Mutating an antibody Fv against the TnpV protein

The target was the TnpV protein from Eubacteriales: MSYLITYTNVNGYLIPNLTFKSGEQMEQLGKYGFLRRDYLKNHKNSLYQVMLLQDTIGGHLLEVDKVARAREEVILKQLEEKEPLSDKEADQMAWVRAANQHRAIAEEIILRELL

The starting Fv, with its heavy and light chains each numbered sequentially: VH: QVQLVQSGAEVKKPGSSVKVSCKASGGTFSNFDLSWVRQAPGQGLEWMGGIIPAIDVANYAQKFQGRVTITADESTSTAYMELSSLRSEDTAVYYCARHGLMAGLALGIWGQGTMVTVSS VL: DIQMTQSPSTLSASVGDRVTITCRASRDISSYLAWYQQKPGKAPKLLIYLTKKLQSGVPSRFSGSGSGTEFTLTISSLQPDDFATYYCQQADSSPSYTFGGGTKVEIK

Predicted complex (target, then binder):
Amino acid sequence: MSYLITYTNVNGYLIPNLTFKSGEQMEQLGKYGFLRRDYLKNHKNSLYQVMLLQDTIGGHLLEVDKVARAREEVILKQLEEKEPLSDKEADQMAWVRAANQHRAIAEEIILRELL
Amino acid sequence: QVQLVQSGAEVKKPGSSVKVSCKASGGTFSNFDLSWVRQAPGQGLEWMGGIIPAIDVANYAQKFQGRVTITADESTSTAYMELSSLRSEDTAVYYCARHGLMAGLALGIWGQGTMVTVSS
Amino acid sequence: DIQMTQSPSTLSASVGDRVTITCRASRDISSYLAWYQQKPGKAPKLLIYLTKKLQSGVPSRFSGSGSGTEFTLTISSLQPDDFATYYCQQADSSPSYTFGGGTKVEIK
Repeated sequence: MSYLITYTNVNGYLIPNLTFKSGEQMEQLGKYGFLRRDYLKNHKNSLYQVMLLQDTIGGHLLEVDKVARAREEVILKQLEEKEPLSDKEADQMAWVRAANQHRAIAEEIILRELL
Repeated sequence: QVQLVQSGAEVKKPGSSVKVSCKASGGTFSNFDLSWVRQAPGQGLEWMGGIIPAIDVANYAQKFQGRVTITADESTSTAYMELSSLRSEDTAVYYCARHGLMAGLALGIWGQGTMVTVSS
Repeated sequence: DIQMTQSPSTLSASVGDRVTITCRASRDISSYLAWYQQKPGKAPKLLIYLTKKLQSGVPSRFSGSGSGTEFTLTISSLQPDDFATYYCQQADSSPSYTFGGGTKVEIK
């Protein structure tokens, strides 16, 4: 069974036109929440449609988004303790490259579980 | 489904060391935290430490700092916990357990436990 | 390390009773609190994560509540399968993930 859901573009993200709790919850999502939603929609569509009908998708996505961001913060802290960033005032470009590398590592770790 | 399979029971003398293994099977070895938890007979659960294998970072409970070493080998999907300078109070079942993003970083998957007995 | 204080340590109850177990953290852990059930000779089993989210396959008679430093596990109508030891655990603070002391639920 397939259901027709209409969408509204909000800040570059397609948000389903829901009148229930899930619609409000989706307005609060960050990047990991939207990535999880897009994964479910594109690769687990039957599950996604069931969760929409049960009004449980918004809660799931908020939970995933919150935990993923908390996990990212932990990984970044551990990476900085293991590989301290250089003095930004002494070499701004080296600082930016190291910080971007740490963020990329953390994101890759999270996405392997999320997607 | 990921399963965690631990090495077999061990009997050790005071002052020696023990190294317990924990192998992930039925999936990829996660880069999420893997924790070691012990339970002495009739006692509660005690978190010993854990590891984030993807960045090779281990953390230890203060009580075990200096006596425990936790490592992981991603190529074999196996983690290890080594506890040194054993004493009779270290007699316990030792569990490995996996944190999961979809379980709010709680320990959703547990190994079967490894009994370590320390006696003269 | 965050200390987790669990009460009571032992609780006697009958089938059908409403059971409440409390857990207090030494500092604010937001909603990062899990509950586990353990039966003798078995590994612990995750019941609840993020304070109130039921793990798959866990009966709806189990519920969790609380936030910050004070948390509660409730069994609305105790069943024979629920006689076990229950542990809370904080999952907020890296590098540690400390457990409460446990609550043994015994048949009255």

All structures and binding outcomes described here were predicted by computation, and none was measured.

Step 1 made two mutations, heavy F32→K and light L50→E, and was far inferior to the starting design by the score. Light L50 had rested against target E63 and V67, while heavy F32 only grazed target E113. The variant could not be placed on the target with confidence. A glutamate at light 50 would bring negative charge beside E63 and remove hydrophobic cover from V67, a plausible cause, although the new lysine may have contributed. The starting design remained the incumbent.

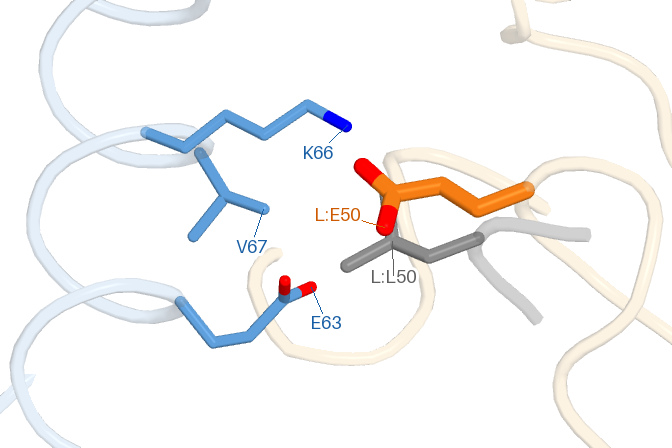
Light L50→E beside target E63, K66 and V67, with the old side chain gray, the new one orange and target residues blue. Here and below, any dashes link polar atoms that lie close in one sampled model; the discussion ignores those that don't recur across predictions.

Step 2, heavy S30→G with light S94→P, was inferior by the score. Heavy position 30 had no lasting contact with the target in either form. The proline turned a glancing contact with target V74 into real packing, so the contacts did not explain the decline. Both mutations alter backbone flexibility, which may have disturbed their loops, and neither was kept.

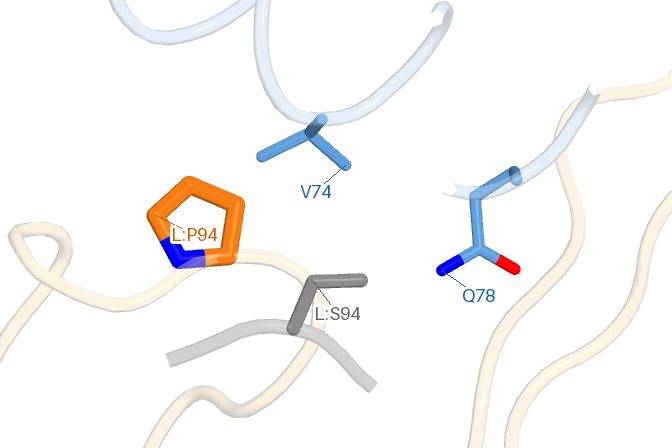
Light S94→P with target V74 and Q78.

Step 3 paired heavy M102→L with light S30→D. The result was superior by the score and became the incumbent. In CDR-L1, the serine had scarcely reached target K66, whereas the aspartate formed a salt bridge with it. In CDR-H3, the methionine had lain against target R36, V64 and L114, and the shorter leucine retained only R36. Since the heavy mutation reduced packing, the new charge pair seemed the likelier benefit, but the two were not tested apart.

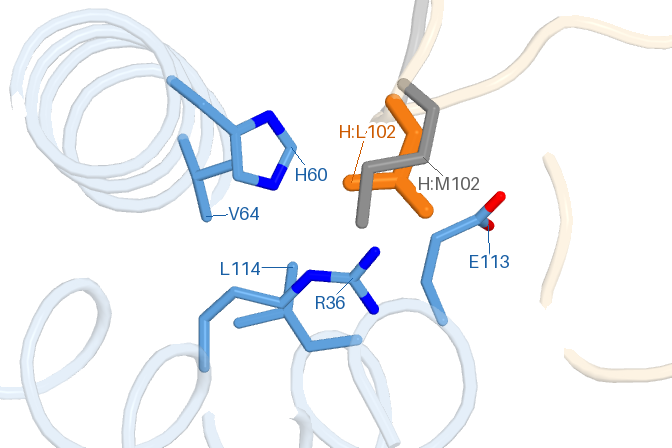
Heavy M102→L among target R36, H60, V64, E113 and L114.

In step 4, heavy D56→E and heavy L101→Y gave a design far inferior by the score, and it was discarded. Heavy D56 had been only marginally in touch with target K82, but heavy L101 had sat among target V67, A68, R71, E113 and L114. No reliable binding mode emerged for the variant. A site that enclosed leucine so closely probably lacked room for a rigid ring with a polar hydroxyl.

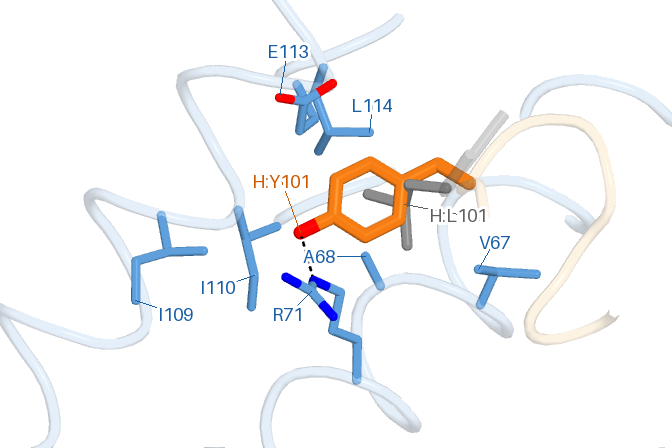
Heavy L101→Y among target V67, A68, R71, I109, I110, E113 and L114.

Step 5 tested light S31→D alone, and by the score it was about level with the incumbent. A faint contact between the serine and target K66 became a salt bridge. The incumbent already paired that lysine with light D30, so a second carboxylate may have had little to add. The serine stayed.

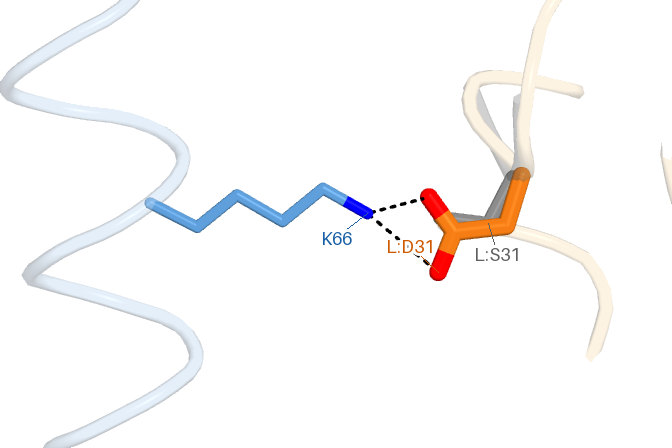
Light S31→D next to target K66.

Step 6 combined heavy D33→P with light Y32→F and proved far inferior by the score. Heavy D33 in CDR-H1 had held a salt bridge with target R71, and light Y32 had leaned on target K66. The modelled complex became too uncertain for new contacts to be read. Proline cannot pair with arginine and also constrains the backbone, which made it a stronger suspect than the loss of a hydroxyl. The pair was dropped.

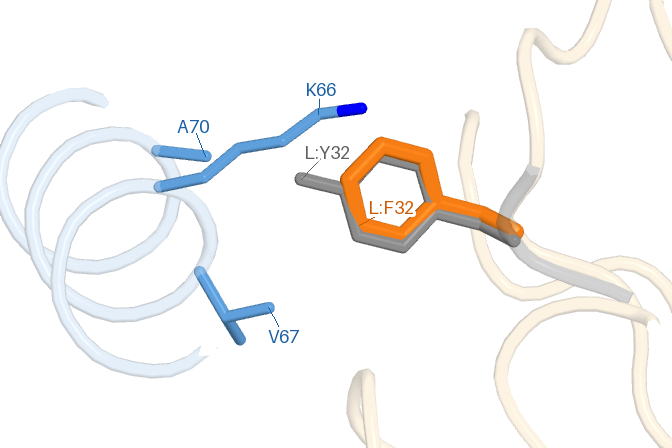
Light Y32→F with target K66, V67 and A70, the variant superimposed on the incumbent's pose.

Heavy I55→Y and light L50→A, in step 7, were also far inferior by the score. Heavy I55 in CDR-H2 had packed against target L79 and made a backbone hydrogen bond with target K82, while light L50 had covered target E63 and V67. The variant had no dependable placement. Tyrosine may have been too bulky for the first site, or alanine too small for the second, and the incumbent stood.

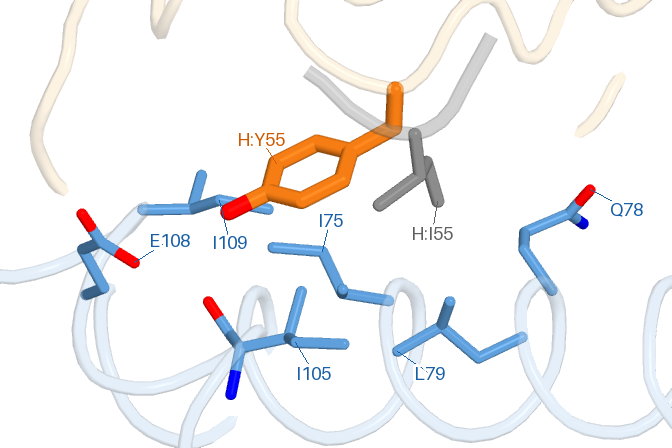
Heavy I55→Y with target I75, Q78, L79, I105, E108 and I109, the variant superimposed on the incumbent's pose.

Step 8 brought together light Y32→F and light K53→N. By the score this design was superior, and both mutations were carried forward. The tyrosine had packed only against target K66, but the phenylalanine also reached target V67 and A70, a nonpolar patch that should suit a ring without a hydroxyl. At light 53, a salt bridge with target E63 gave way to a hydrogen bond with the same residue. Neither mutation could be credited alone, though the tolerance of phenylalanine here pointed further toward heavy D33→P as the trouble in step 6.

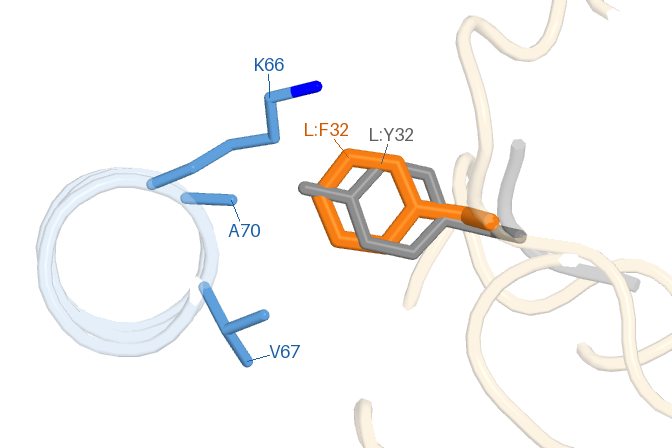
Light Y32→F beside target K66, V67 and A70.

The single mutation of step 9, heavy I52→L, was superior by the score and gave a new incumbent. The isoleucine in CDR-H2 had only brushed target R71 and Q78, and the leucine settled against target I75. Other residues gained contacts too: heavy N31 made a backbone hydrogen bond with target R71, heavy F32 packed against target E113, and heavy I55 against target Q78. The two side chains have the same size and differ in where they branch, so a better fit of shape probably let the neighbouring loops sit closer.

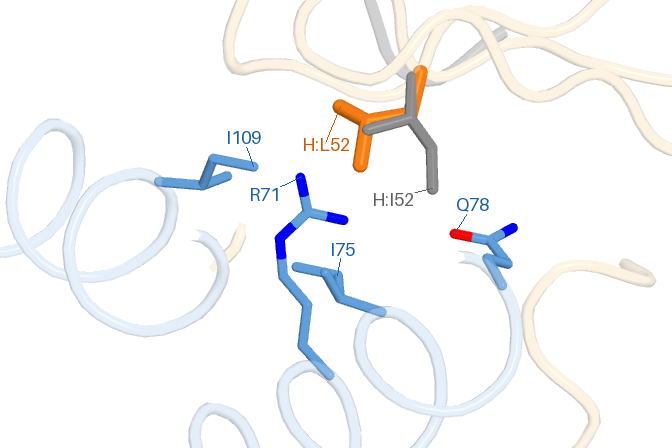
Heavy I52→L among target R71, I75, Q78 and I109.

Step 10 introduced light S93→D and light Y97→T, leaving the score essentially unchanged. Neither CDR-L3 position engaged the target consistently before or after, which fitted the indifference to an added charge and a lost ring. The mutations were not adopted.

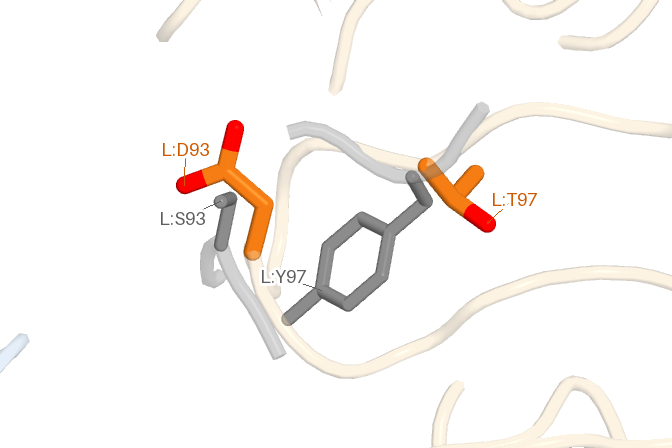
Light S93→D and light Y97→T, with no target residue near enough to be drawn.

With heavy L102→Y and heavy G104→R, step 11 was far inferior by the score. The leucine had packed against target R36 and L114 in the incumbent, and the tyrosine found no stable partner. The glycine had just touched target V67, and the arginine merely grazed target H60. A salt bridge from light K52 to target E63 also disappeared. Two large side chains may have displaced CDR-H3, with effects that reached the light chain, and both were rejected.

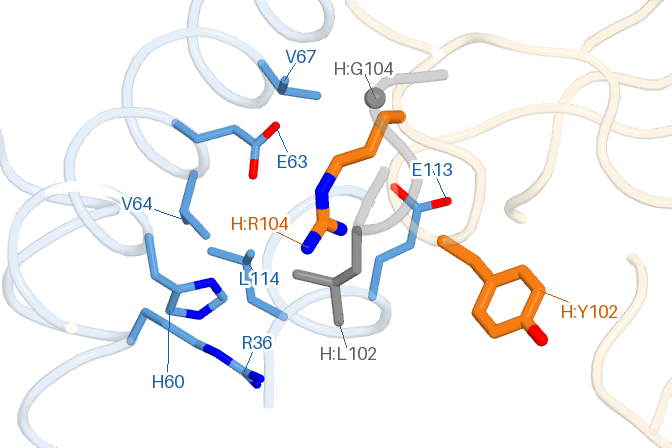
Heavy L102→Y and heavy G104→R with target R36, H60, E63, V64, V67, E113 and L114.

Step 12 made heavy L101→F and heavy G104→L, and the score put it far inferior to the incumbent, which was retained. Heavy L101 had contacted target V67, A68, R71, I110, E113 and L114, with a backbone hydrogen bond to E113. Phenylalanine kept only the packing against E113 and L114. The new leucine at heavy 104 met target V67, R71, E113 and L114, taking over part of the old site. This suggested a rearranged interface in which the replacement contacts did not make up for the original fit.

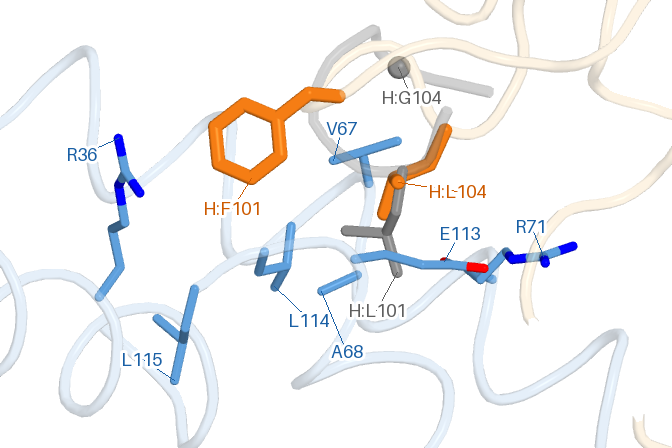
Heavy L101→F and heavy G104→L with target R36, V67, A68, R71, E113, L114 and L115, the old binder superimposed on the new pose.

In step 13, heavy N31→T and heavy A103→V roughly tied with the incumbent by the score. Threonine reproduced the asparagine's backbone hydrogen bond with target R71 and its packing against target I109 and R112, as might be expected of another small polar residue. Heavy 103 made no persistent contact as either alanine or valine. Neither mutation was taken up.

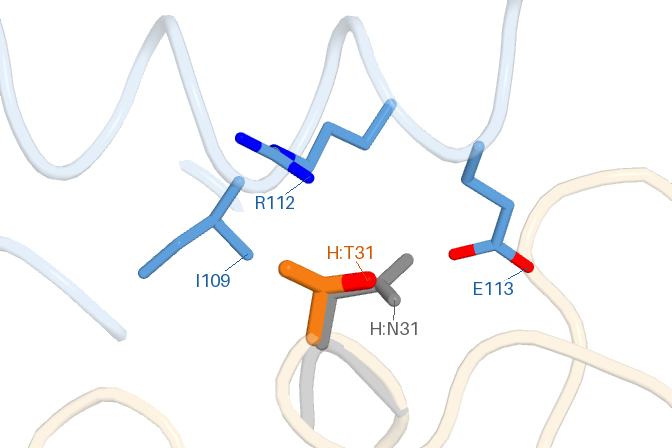
Heavy N31→T beside target I109, R112 and E113.

Step 14 changed CDR-L2 with light L50→K and light K52→N. It was inferior by the score and was set aside. The lysine at light 50 still lay against target E63 and V67, but it placed positive charge close to target K66. The asparagine at light 52 lost the salt bridge with E63, and the hydrogen bond from light S31 to K66 went as well. Repulsion and lost polar contacts could each have contributed, even with the packing preserved.

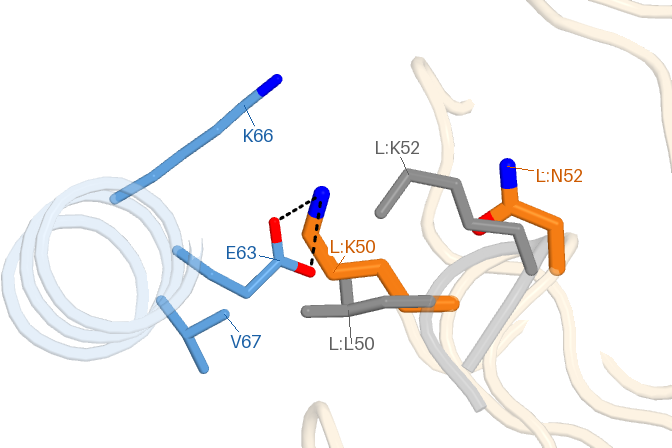
Light L50→K and light K52→N with target E63, K66 and V67.

Step 15 returned to light S31→D, now in the updated incumbent, and the score again hardly moved. This time the serine already had a hydrogen bond with target K66, which the aspartate exchanged for a salt bridge. As in step 5, the lysine appeared adequately served by light D30, and the serine was retained.

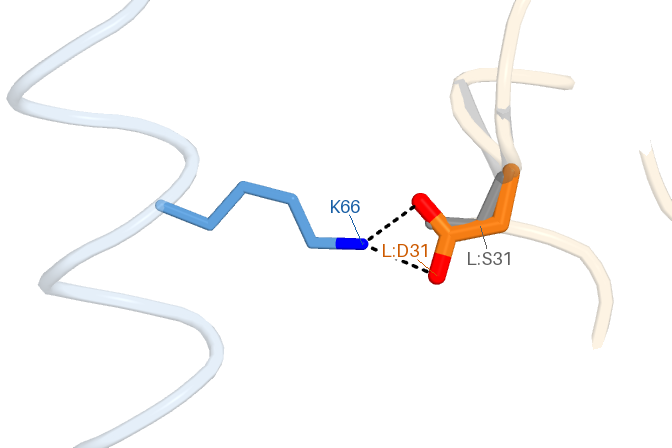
Light S31→D and target K66.

Heavy L101→Y and heavy L102→M made up step 16, which came out far inferior by the score and was abandoned. The tyrosine held none of the leucine's extensive packing or its backbone hydrogen bond with target E113, and heavy L105 lost its contact with target V67. The methionine touched target V64 and L114 in place of R36 and L114. Because methionine had been accommodated in the starting design, and every variant with a ring at heavy 101 had fallen sharply, the tyrosine was the probable cause.

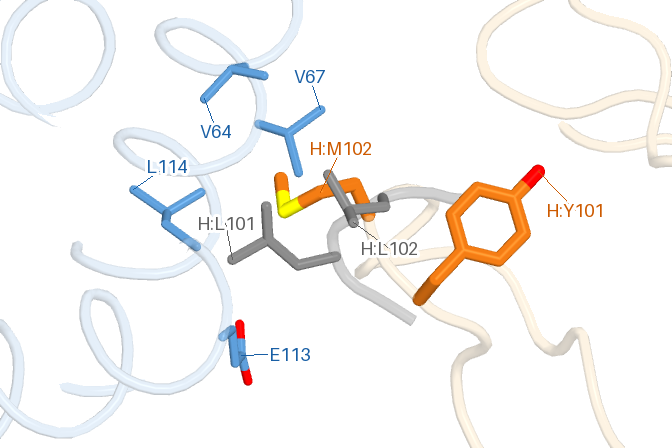
Heavy L101→Y and heavy L102→M with target V64, V67, E113 and L114, the old binder superimposed on the new pose.

Step 17, heavy G100→S with light S31→P, was about equal to the incumbent by the score. Heavy 100 only skimmed target E113 in both forms. The proline packed against target K66 where the serine had made a hydrogen bond. Elsewhere, light P95 gained packing against target V74, while light D30 lost its salt bridge with K66. The gains and losses may have cancelled, and the incumbent was unchanged.

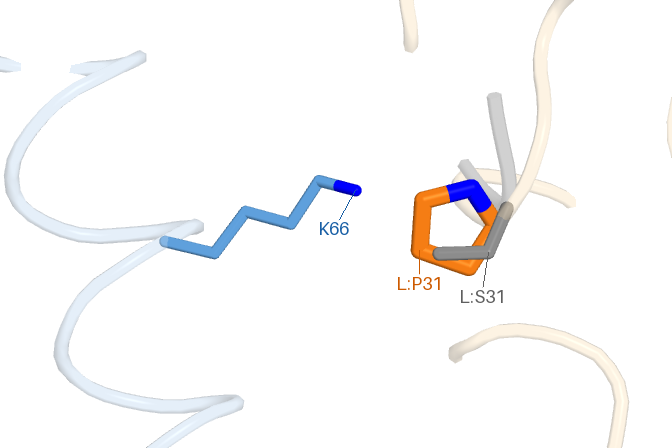
Light S31→P next to target K66.

The best design overall was the incumbent from step 9, which carried heavy I52→L and M102→L along with light S30→D, Y32→F and K53→N. It was far superior to the starting design by the score, and its interface was predicted with confidence.

Its sequence was: VH: QVQLVQSGAEVKKPGSSVKVSCKASGGTFSNFDLSWVRQAPGQGLEWMGGILPAIDVANYAQKFQGRVTITADESTSTAYMELSSLRSEDTAVYYCARHGLLAGLALGIWGQGTMVTVSS VL: DIQMTQSPSTLSASVGDRVTITCRASRDIDSFLAWYQQKPGKAPKLLIYLTKNLQSGVPSRFSGSGSGTEFTLTISSLQPDDFATYYCQQADSSPSYTFGGGTKVEIK

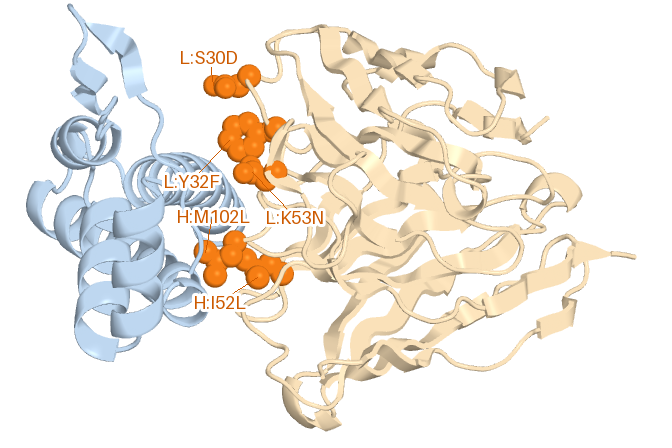
The whole final complex, with the target pale blue, the binder pale orange and the side chains that differ from the start as orange spheres.

Taken together, the predictions favored medium-sized aliphatic side chains against the target's helical surface. Heavy L101 was central, lying among target V67, A68, R71, I110, E113 and L114, with heavy L102 on target R36 and L114 and heavy L105 on target V67. In CDR-H2, leucine was preferred to isoleucine at heavy 52, against target I75, while heavy I55 and V57 covered target Q78, L79 and K82. Light L50 and F32 added nonpolar cover around target V67.

Around that packing, the predictions favored complementary partners for the target's charges: an acid at heavy 33 for R71, an acid at light 30 with a hydrogen-bonding neighbour for K66, and light K52 and N53 for E63. A second acid near K66 brought no predicted gain in binding, nor did mutations at light 93 and 97, which lacked steady contacts. The disfavored variants carried aromatic rings at heavy 55, 101 or 102, large residues in place of heavy G104, proline at heavy 33, or a charged or very small residue at light 50. Each of these was tested alongside another mutation, so the warnings remained inferences, best supported for rings at heavy 101 and for replacing light L50.